# Side-chain changes in a nanobody against an SGNH/GDSL hydrolase

The target is an SGNH/GDSL hydrolase family protein from Enterobacterales, and the sequence used may represent one domain of it.

Target sequence: MEYIHSYLKGGSWFTLGDSITERGWYQPIVAENLGLAHWTNYGIGGTCIAQKNEHDNSAICLRYKTMGEDPDLITIWGGGNDFGFNFGSEGGTEIGDRNDKTSLTFYGAMDLLLTGVIKKYPLARVGFCCYDTRFNCAWS

The site consists mostly of loops and combines an acidic patch with exposed nonpolar side chains. The binder is a nanobody of 113 residues, numbered sequentially along its chain.

Starting design: DVQLQASGGGSVQAGGSLRLSCVASQNISPDKKMGWYRQVPGSQRERVALINSRGTDYAGSVEGRFTISRDNAKNSIYLQMNNLKPEDSAVYYCRALAGGVYWGQGTQVTVSS

Predicted structure:
């Protein structure tokens, strides 16, 4: 049996996202490759990064607040529902402006999400991946 | 493999202070997460204080009373514990995330009222 050693071997992992994350298919593979000891799945299907409206409490940009303590790694995989199937004003989310600070636009929600996660988990490694070619994966 | 040696525990009356030390057997880069956890019998280990090059992180129950620090030249981290309370009594463990998770042996802290 071959092991891939990593900085994160033995660490704990929070996976925040939508249905891709909720399914739980990628976590065992990634955990084996990185040697992670445990993951907690915070994926919820059908959810967007931004709020679909002011009553949408399921948005990823708000849900990070419900996550537990002391992760070593946090990954956020989202954006597919924000932009997939033309979610715009009809039931998805508005893209907004890069300077937005509202959870009701994609750019505003992204700012709130990434700023909030880094503030809540200052010592965790944070990776973000968006399922839209306009927004590549990023790591902290 | 990294070996961690924790020391500095003891008995103290409430309101007192203790300083814990954790020495690593080899150099650990400042960007790696190190810290202190504690455990009472029958409970899970709980986070106390963590440190890396980006900053520090404290459990709410110890914030303002405990201070974690790092001396890279000595391959060591420290925990200054002030205004100790009986609920701080536990075995304290140091931990490093440095190409794996490594734990030190515990050091007992006992705070009497």
């Amino acid at each position: 049996m071959e092991y891939i050693h990593s900085y994160l071997k033995g660490g704990s992992w929070f996976t925040l996202g939508d249905s891709i994350t909720e399914r739980g298919w990628y976590q065992p593979i990634v955990a084996e490759n990185l040697g992670l000891a445990h993951w907690t799945n915070y994926g919820i299907g059908g959810t967007c990064i931004a709020q679909k409206n002011e009553h949408d409490n399921s948005a990823i940009c708000l849900r990070y607040k419900t996550m537990g303590e002391d992760p070593d790694l946090i990954t956020i995989w989202g954006g597919g529902n924000d932009f997939g199937f033309n979610f715009g004003s009809e039931g998805g989310t508005e893209i907004g402006d890069r300077n937005d600070k509202t959870s009701l636009t994609f750019y505003g929600a992204m700012d709130l999400l990434l700023t909030g996660v880094i503030k809540k988990y200052p010592l965790a490694r944070v990776g973000f991946c968006c399922y839209d070619t306009r927004f590549n994966c990023a790591w902290s | 493999d990294v070996q961690l040696q924790a020391s500095g525990g003891g008995s103290v009356q409430a309101g007192g202070s203790l300083r814990l030390s954790c020495v690593a057997s080899q150099n650990i880069s400042p960007d790696k997460k190190m810290g202190w956890y504690r455990q009472v019998p029958g409970s899970q280990r709980e986070r106390v204080a963590l440190i890396n090059s980006r900053g520090t992180d404290y459990a709410g129950s110890v914030e303002g009373r405990f201070t974690i620090s790092r001396d890279n030249a000595k391959n060591s981290i420290y925990l200054q514990m002030n205004n100790l309370k009986p609920e701080d009594s536990a075995v304290y463990y140091c931990r490093a995330l440095a190409g794996g998770v490594y734990w030190g042996q515990g050091t007992q802290v006992t705070v009497s009222s």

In the starting design, binder Lys33, Tyr37, Arg47 and Arg95 meet the target's acidic loop of Glu69, Asp70 and Asp72. The binder's CDR2 loop lies against target Pro122 through Arg125, and its CDR3 loop against target Ser6 through Gly10.

All structures and binding outcomes here are computed predictions, not experimental measurements. Each trial is compared with the reference, the best design up to that point.

## Trial 1: Gly100 to Gln

In the Gly100 to Gln variant, the interaction with the target is predicted to be greatly weakened. In CDR3, Gly100 grazes target Ser6, Tyr7 and Lys9, whereas the variant cannot be placed reliably. There may be too little room for a side chain in this arrangement, and the starting design remains the reference.

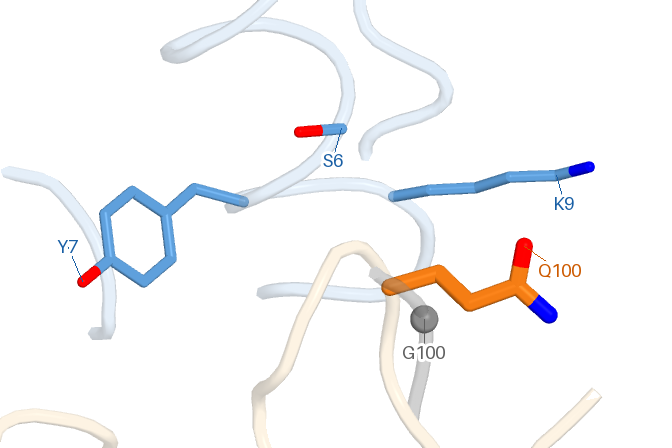
Binder Gly100 to Gln beside target Ser6, Tyr7 and Lys9, with the old residue gray, the new one orange and the target's residues blue. Only one of the repeated predictions is pictured each time, with dashes for its possible hydrogen bonds; the text counts only contacts that most of the models share.

## Trial 2: Arg95 to Asn

With Arg95 changed to Asn, the binder is predicted to bind much less tightly. This CDR3 arginine forms a salt bridge with target Asp72, and the variant has no dependable bound structure. Short, neutral asparagine probably cannot supply the reach or charge that suits the acidic loop, so Arg95 stays.

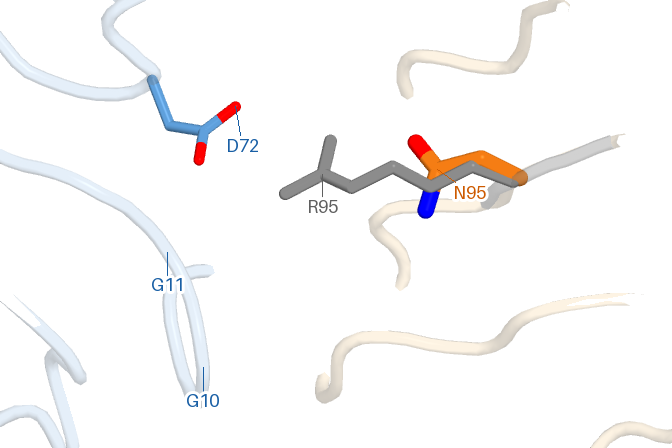
Binder Arg95 to Asn, overlaid on the earlier design's pose, with target Gly10, Gly11 and Asp72.

## Trial 3: Lys32 to His and Arg54 to Lys

For Lys32 to His together with Arg54 to Lys, the computed interface is better than that of the reference. In CDR1, Lys32 rests against target Tyr7, while His32 also reaches Ser6. In CDR2, Arg54 hydrogen-bonds to the target backbone at Leu123 and Ala124, close to the like charge of Arg125; Lys54 instead lies against Leu123 and Arg125.

Binder Asn52 gains a hydrogen bond to the target's Leu123 backbone, and binder Leu97 shifts from target Tyr7 to Gly10 and Gly11. Binder Lys33 and Arg95 lose their bonds to target Pro71 and Asp72, respectively. The gain may reflect this wider resettling and cannot be assigned to either change alone. Both are carried forward.

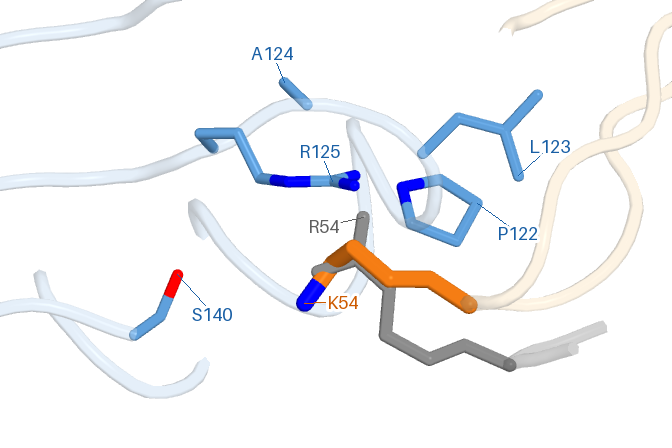
Binder Arg54 to Lys with target Pro122, Leu123, Ala124, Arg125 and Ser140.

## Trial 4: Ile51 to Val

In the Ile51 to Val variant, the predicted interaction is essentially preserved. Either residue at this CDR2 position only brushes target Leu123, so losing a methyl group probably matters little. The reference keeps Ile51.

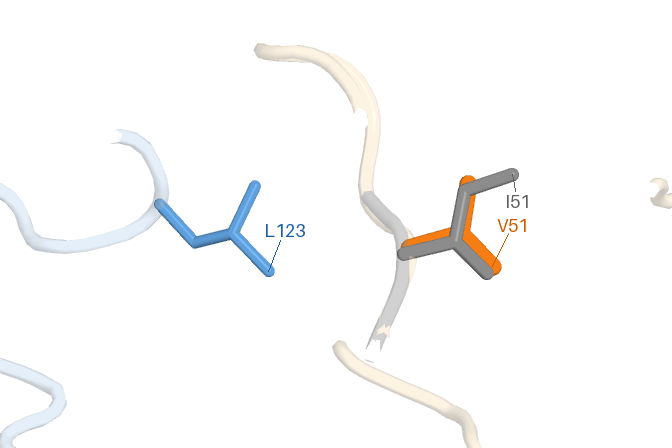
Binder Ile51 to Val beside target Leu123.

## Trial 5: Lys33 to Arg

With Lys33 changed to Arg, the binder is expected to bind far less tightly. From CDR1, Lys33 forms salt bridges with target Asp70 and Asp72 and leans on Leu123, but the variant finds no convincing placement. Since the charge is conserved, the broader guanidinium group probably fits poorly. Lys33 is retained.

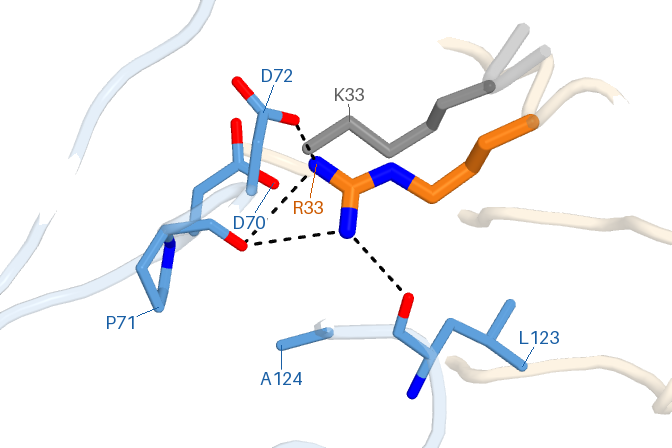
Binder Lys33 to Arg with target Asp70, Pro71, Asp72, Leu123 and Ala124.

## Trial 6: Leu97 to Phe

The modelled interface for Leu97 to Phe is far worse than that of the reference. In CDR3, Leu97 fits against target Gly10, Gly11 and Asp72, whereas phenylalanine only skims Asp72. Binder Arg47 loses its salt bridge to target Glu69, and binder Lys33 trades its bridge to Asp70 for a backbone hydrogen bond. The rigid ring may displace the binder from the acidic loop, and the change is dropped.

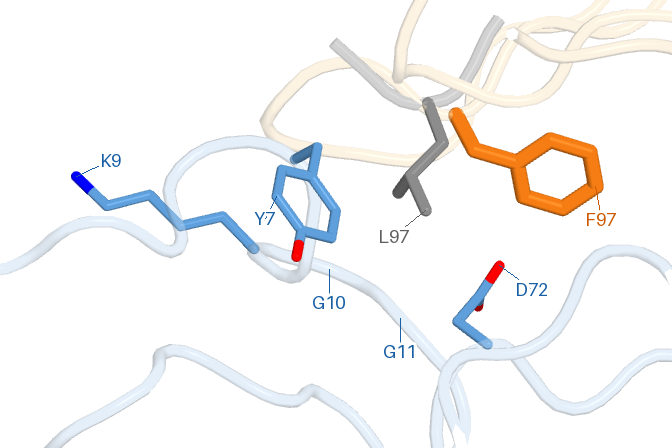
Binder Leu97 to Phe with target Tyr7, Lys9, Gly10, Gly11 and Asp72.

## Trial 7: Asn52 to Asp

In the Asn52 to Asp variant, the computed interaction is greatly weakened. This CDR2 residue still rests on target Leu123, but exchanges its hydrogen bond to that backbone for a salt bridge with target Arg125.

Other polar contacts appear, including a bridge from binder Arg95 to target Asp72. However, binder Lys33 loses its bridge to target Asp70, and binder Lys54 and Leu97 lose some packing. The new charge pairs apparently do not compensate, so Asn52 stays.

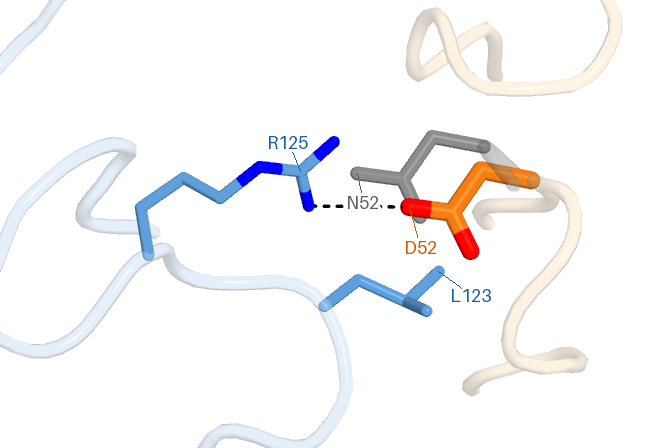
Binder Asn52 to Asp with target Leu123 and Arg125.

## Trial 8: Gly55 to Val and Leu97 to Tyr

With Gly55 changed to Val and Leu97 to Tyr, the binder is predicted to bind much less tightly. Gly55 in CDR2 lightly contacts target Leu123, and Leu97 sits against target Gly10, Gly11 and Asp72; the variant yields no reliable complex. The earlier phenylalanine result casts suspicion on tyrosine, but the effects are not separated. Neither change is kept.

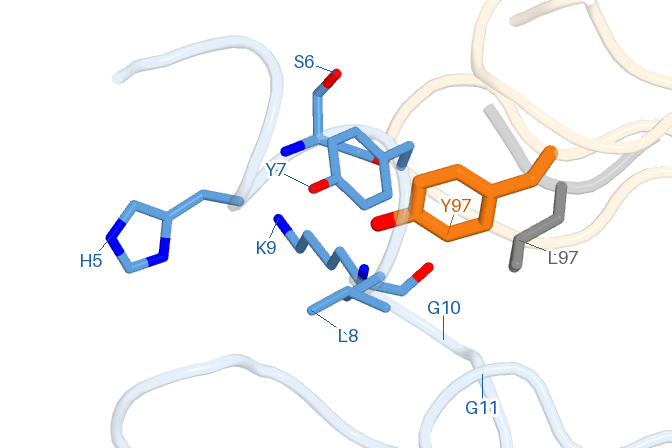
Binder Leu97 to Tyr, overlaid on the earlier design's pose, with target His5 through Gly11.

## Trial 9: Leu50 to Glu

The predicted interface for Leu50 to Glu is much poorer than that of the reference. In CDR2, Leu50 makes a nonpolar contact with target Leu123, while the variant's position is uncertain. A carboxylate probably suits neither that leucine nor the nearby target Asp70, and the reference is unchanged.

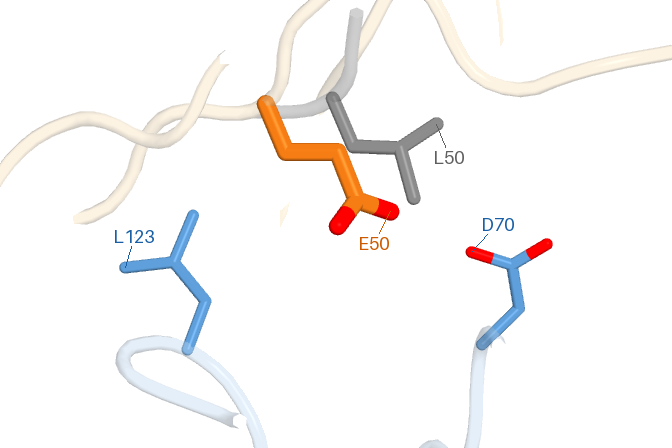
Binder Leu50 to Glu with target Asp70 and Leu123.

## Trial 10: Leu97 to Trp

In the Leu97 to Trp variant, the modelled interaction is sharply weakened. Tryptophan gives up leucine's packing against target Gly10 and Gly11 and scarcely meets Asp72. The salt bridge from binder Lys33 to target Asp70 disappears, as does a backbone hydrogen bond between binder Gly100 and target Lys9. Aromatic rings seem too bulky here, and Leu97 remains.

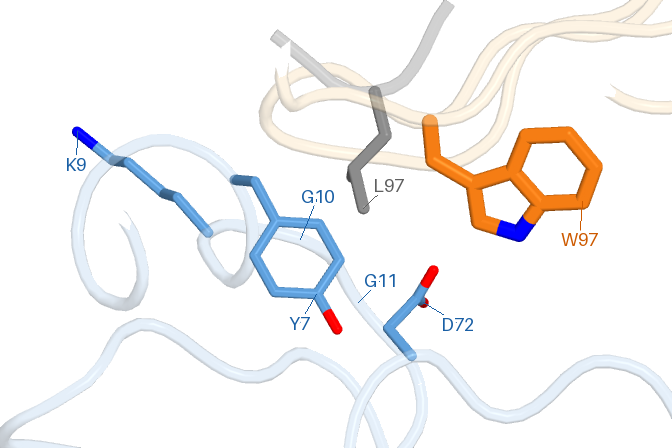
Binder Leu97 to Trp with target Tyr7, Lys9, Gly10, Gly11 and Asp72.

## Trial 11: Leu50 to Met

With Leu50 changed to Met, the binder is predicted to bind more tightly. Leucine presses against target Leu123, whereas methionine contacts Leu123 and Asp70 only lightly. The new contacts arise nearby: binder Lys33 hydrogen-bonds to the backbone of target Asp70, and binder Arg47 settles against the same residue. Flexible and, unlike glutamate, uncharged, methionine may let its neighbors approach the acidic loop. Met50 joins the reference.

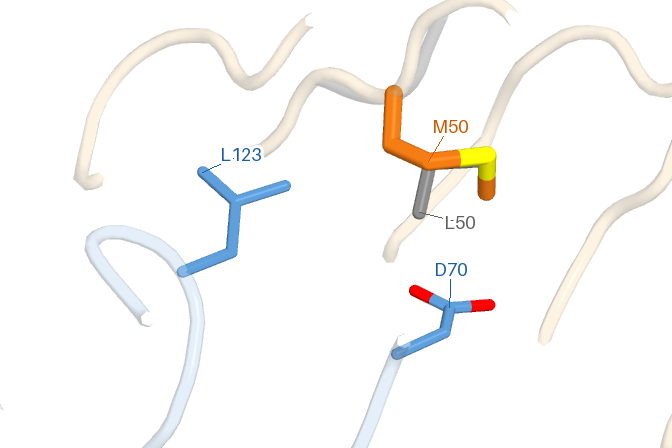
Binder Leu50 to Met with target Asp70 and Leu123.

## Trial 12: Val101 to Ile

The computed interface for Val101 to Ile is worse than that of the reference. Both residues at this CDR3 position make only marginal contact with target Gly10, so the contacts do not explain the loss. Val101 is kept.

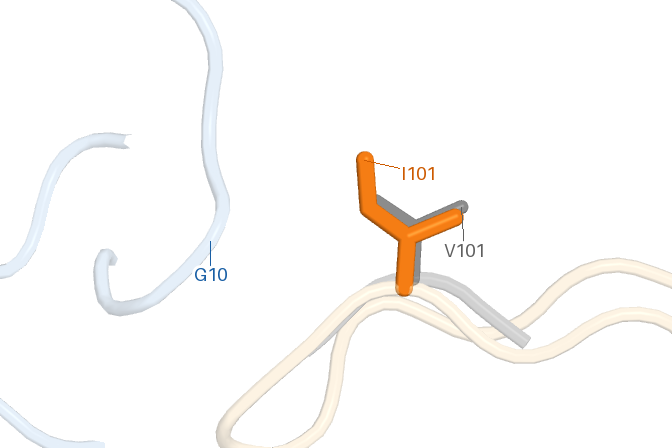
Binder Val101 to Ile beside target Gly10.

## Trial 13: Gly100 to Gln

In the Gly100 to Gln variant of the current reference, the predicted interaction is strengthened. Glycine and glutamine both graze target Lys9 and Gly10, so local contacts offer no explanation, although binder Lys54 gains a hydrogen bond to the target's Ala124 backbone.

The same change is strongly disfavored in trial 1, where Gly100 also borders target Ser6 and Tyr7. The intervening changes may have shifted CDR3 enough to admit a side chain. Gln100 is carried forward.

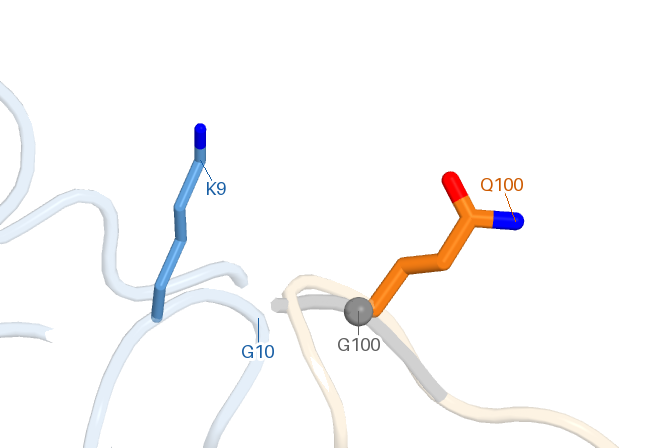
Binder Gly100 to Gln with target Lys9 and Gly10.

## Trial 14: Ile51 to Val and Gly55 to Arg

With Ile51 changed to Val and Gly55 to Arg, the binder is expected to bind far less tightly. Position 51 still brushes target Leu123, while position 55 goes from skimming Leu123 to resting on Pro122. Binder Met50 gains packing against Leu123, but binder Asn52 loses both its packing and its hydrogen bond there, and binder Asp31 leaves target Tyr7.

Because Val51 alone is about neutral in an earlier reference, Arg55 is the likelier cause, perhaps by distorting CDR2. Neither change is kept.

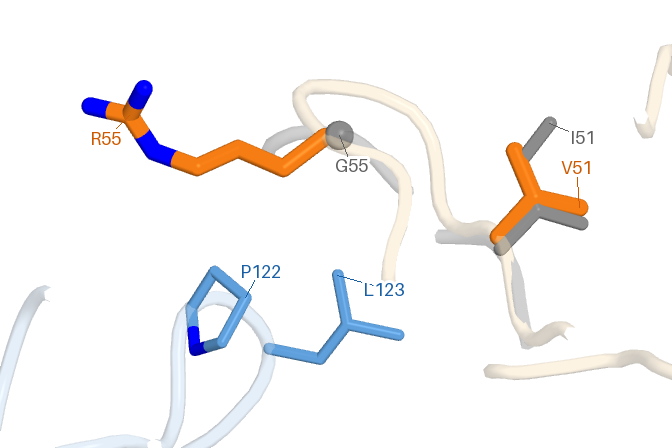
Binder Gly55 to Arg and Ile51 to Val with target Pro122 and Leu123.

## Trial 15: Asn52 to Leu

The modelled interface for Asn52 to Leu is far worse than that of the reference. Leucine still lies against target Leu123 but loses the hydrogen bond to its backbone. Binder Lys33 also loses its bond to the target's Asp70 backbone, and binder Lys54 its packing against target Arg125. Neither leucine nor aspartate offers asparagine's side-chain hydrogen-bond donor, which may explain both results. Asn52 stays.

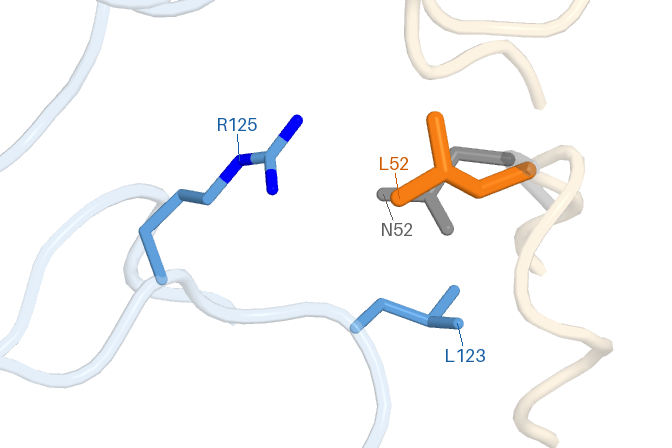
Binder Asn52 to Leu with target Leu123 and Arg125.

## The design with Lys32 to His, Leu50 to Met, Arg54 to Lys and Gly100 to Gln

The best design is that of trial 13. Its interface is modelled with confidence and predicted to be far better than the starting one.

Final design: DVQLQASGGGSVQAGGSLRLSCVASQNISPDHKMGWYRQVPGSQRERVAMINSKGTDYAGSVEGRFTISRDNAKNSIYLQMNNLKPEDSAVYYCRALAGQVYWGQGTQVTVSS

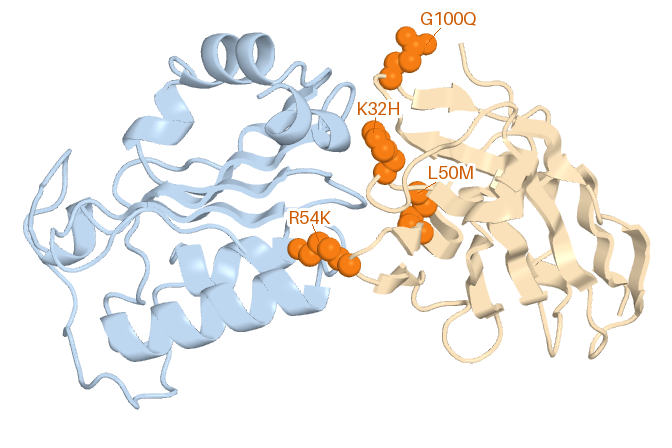
The whole final complex, with the target pale blue, the binder pale orange and the side chains that differ from the start as orange spheres.

At the target's acidic loop, the predictions favor basic and hydrogen-bonding partners. Binder Lys33 pairs with Asp70 and Asp72, binder Arg47 with Glu69, and binder Arg95 and Tyr37 with Asp70. Flexible, neutral methionine suits the adjoining binder position 50.

Around target Leu123, they favor a small hydrogen-bond donor, binder Asn52, supported by binder Lys54 and Asp57. Near the target's N-terminus, aliphatic binder Leu97 fits against Gly10 and Gly11, while binder Asp31 and His32 cover Tyr7. His32 and Lys54 are tested only as a pair, and the benefit of Gln100 depends on the rest of the design.

In the binder, the predictions disfavor aromatic rings at 97, acidic residues at 50 or 52, leucine at 52, asparagine at 95, and even the conservative Lys33 to Arg and Val101 to Ile. They also lean toward keeping Gly55, although its replacements are tested only alongside other changes.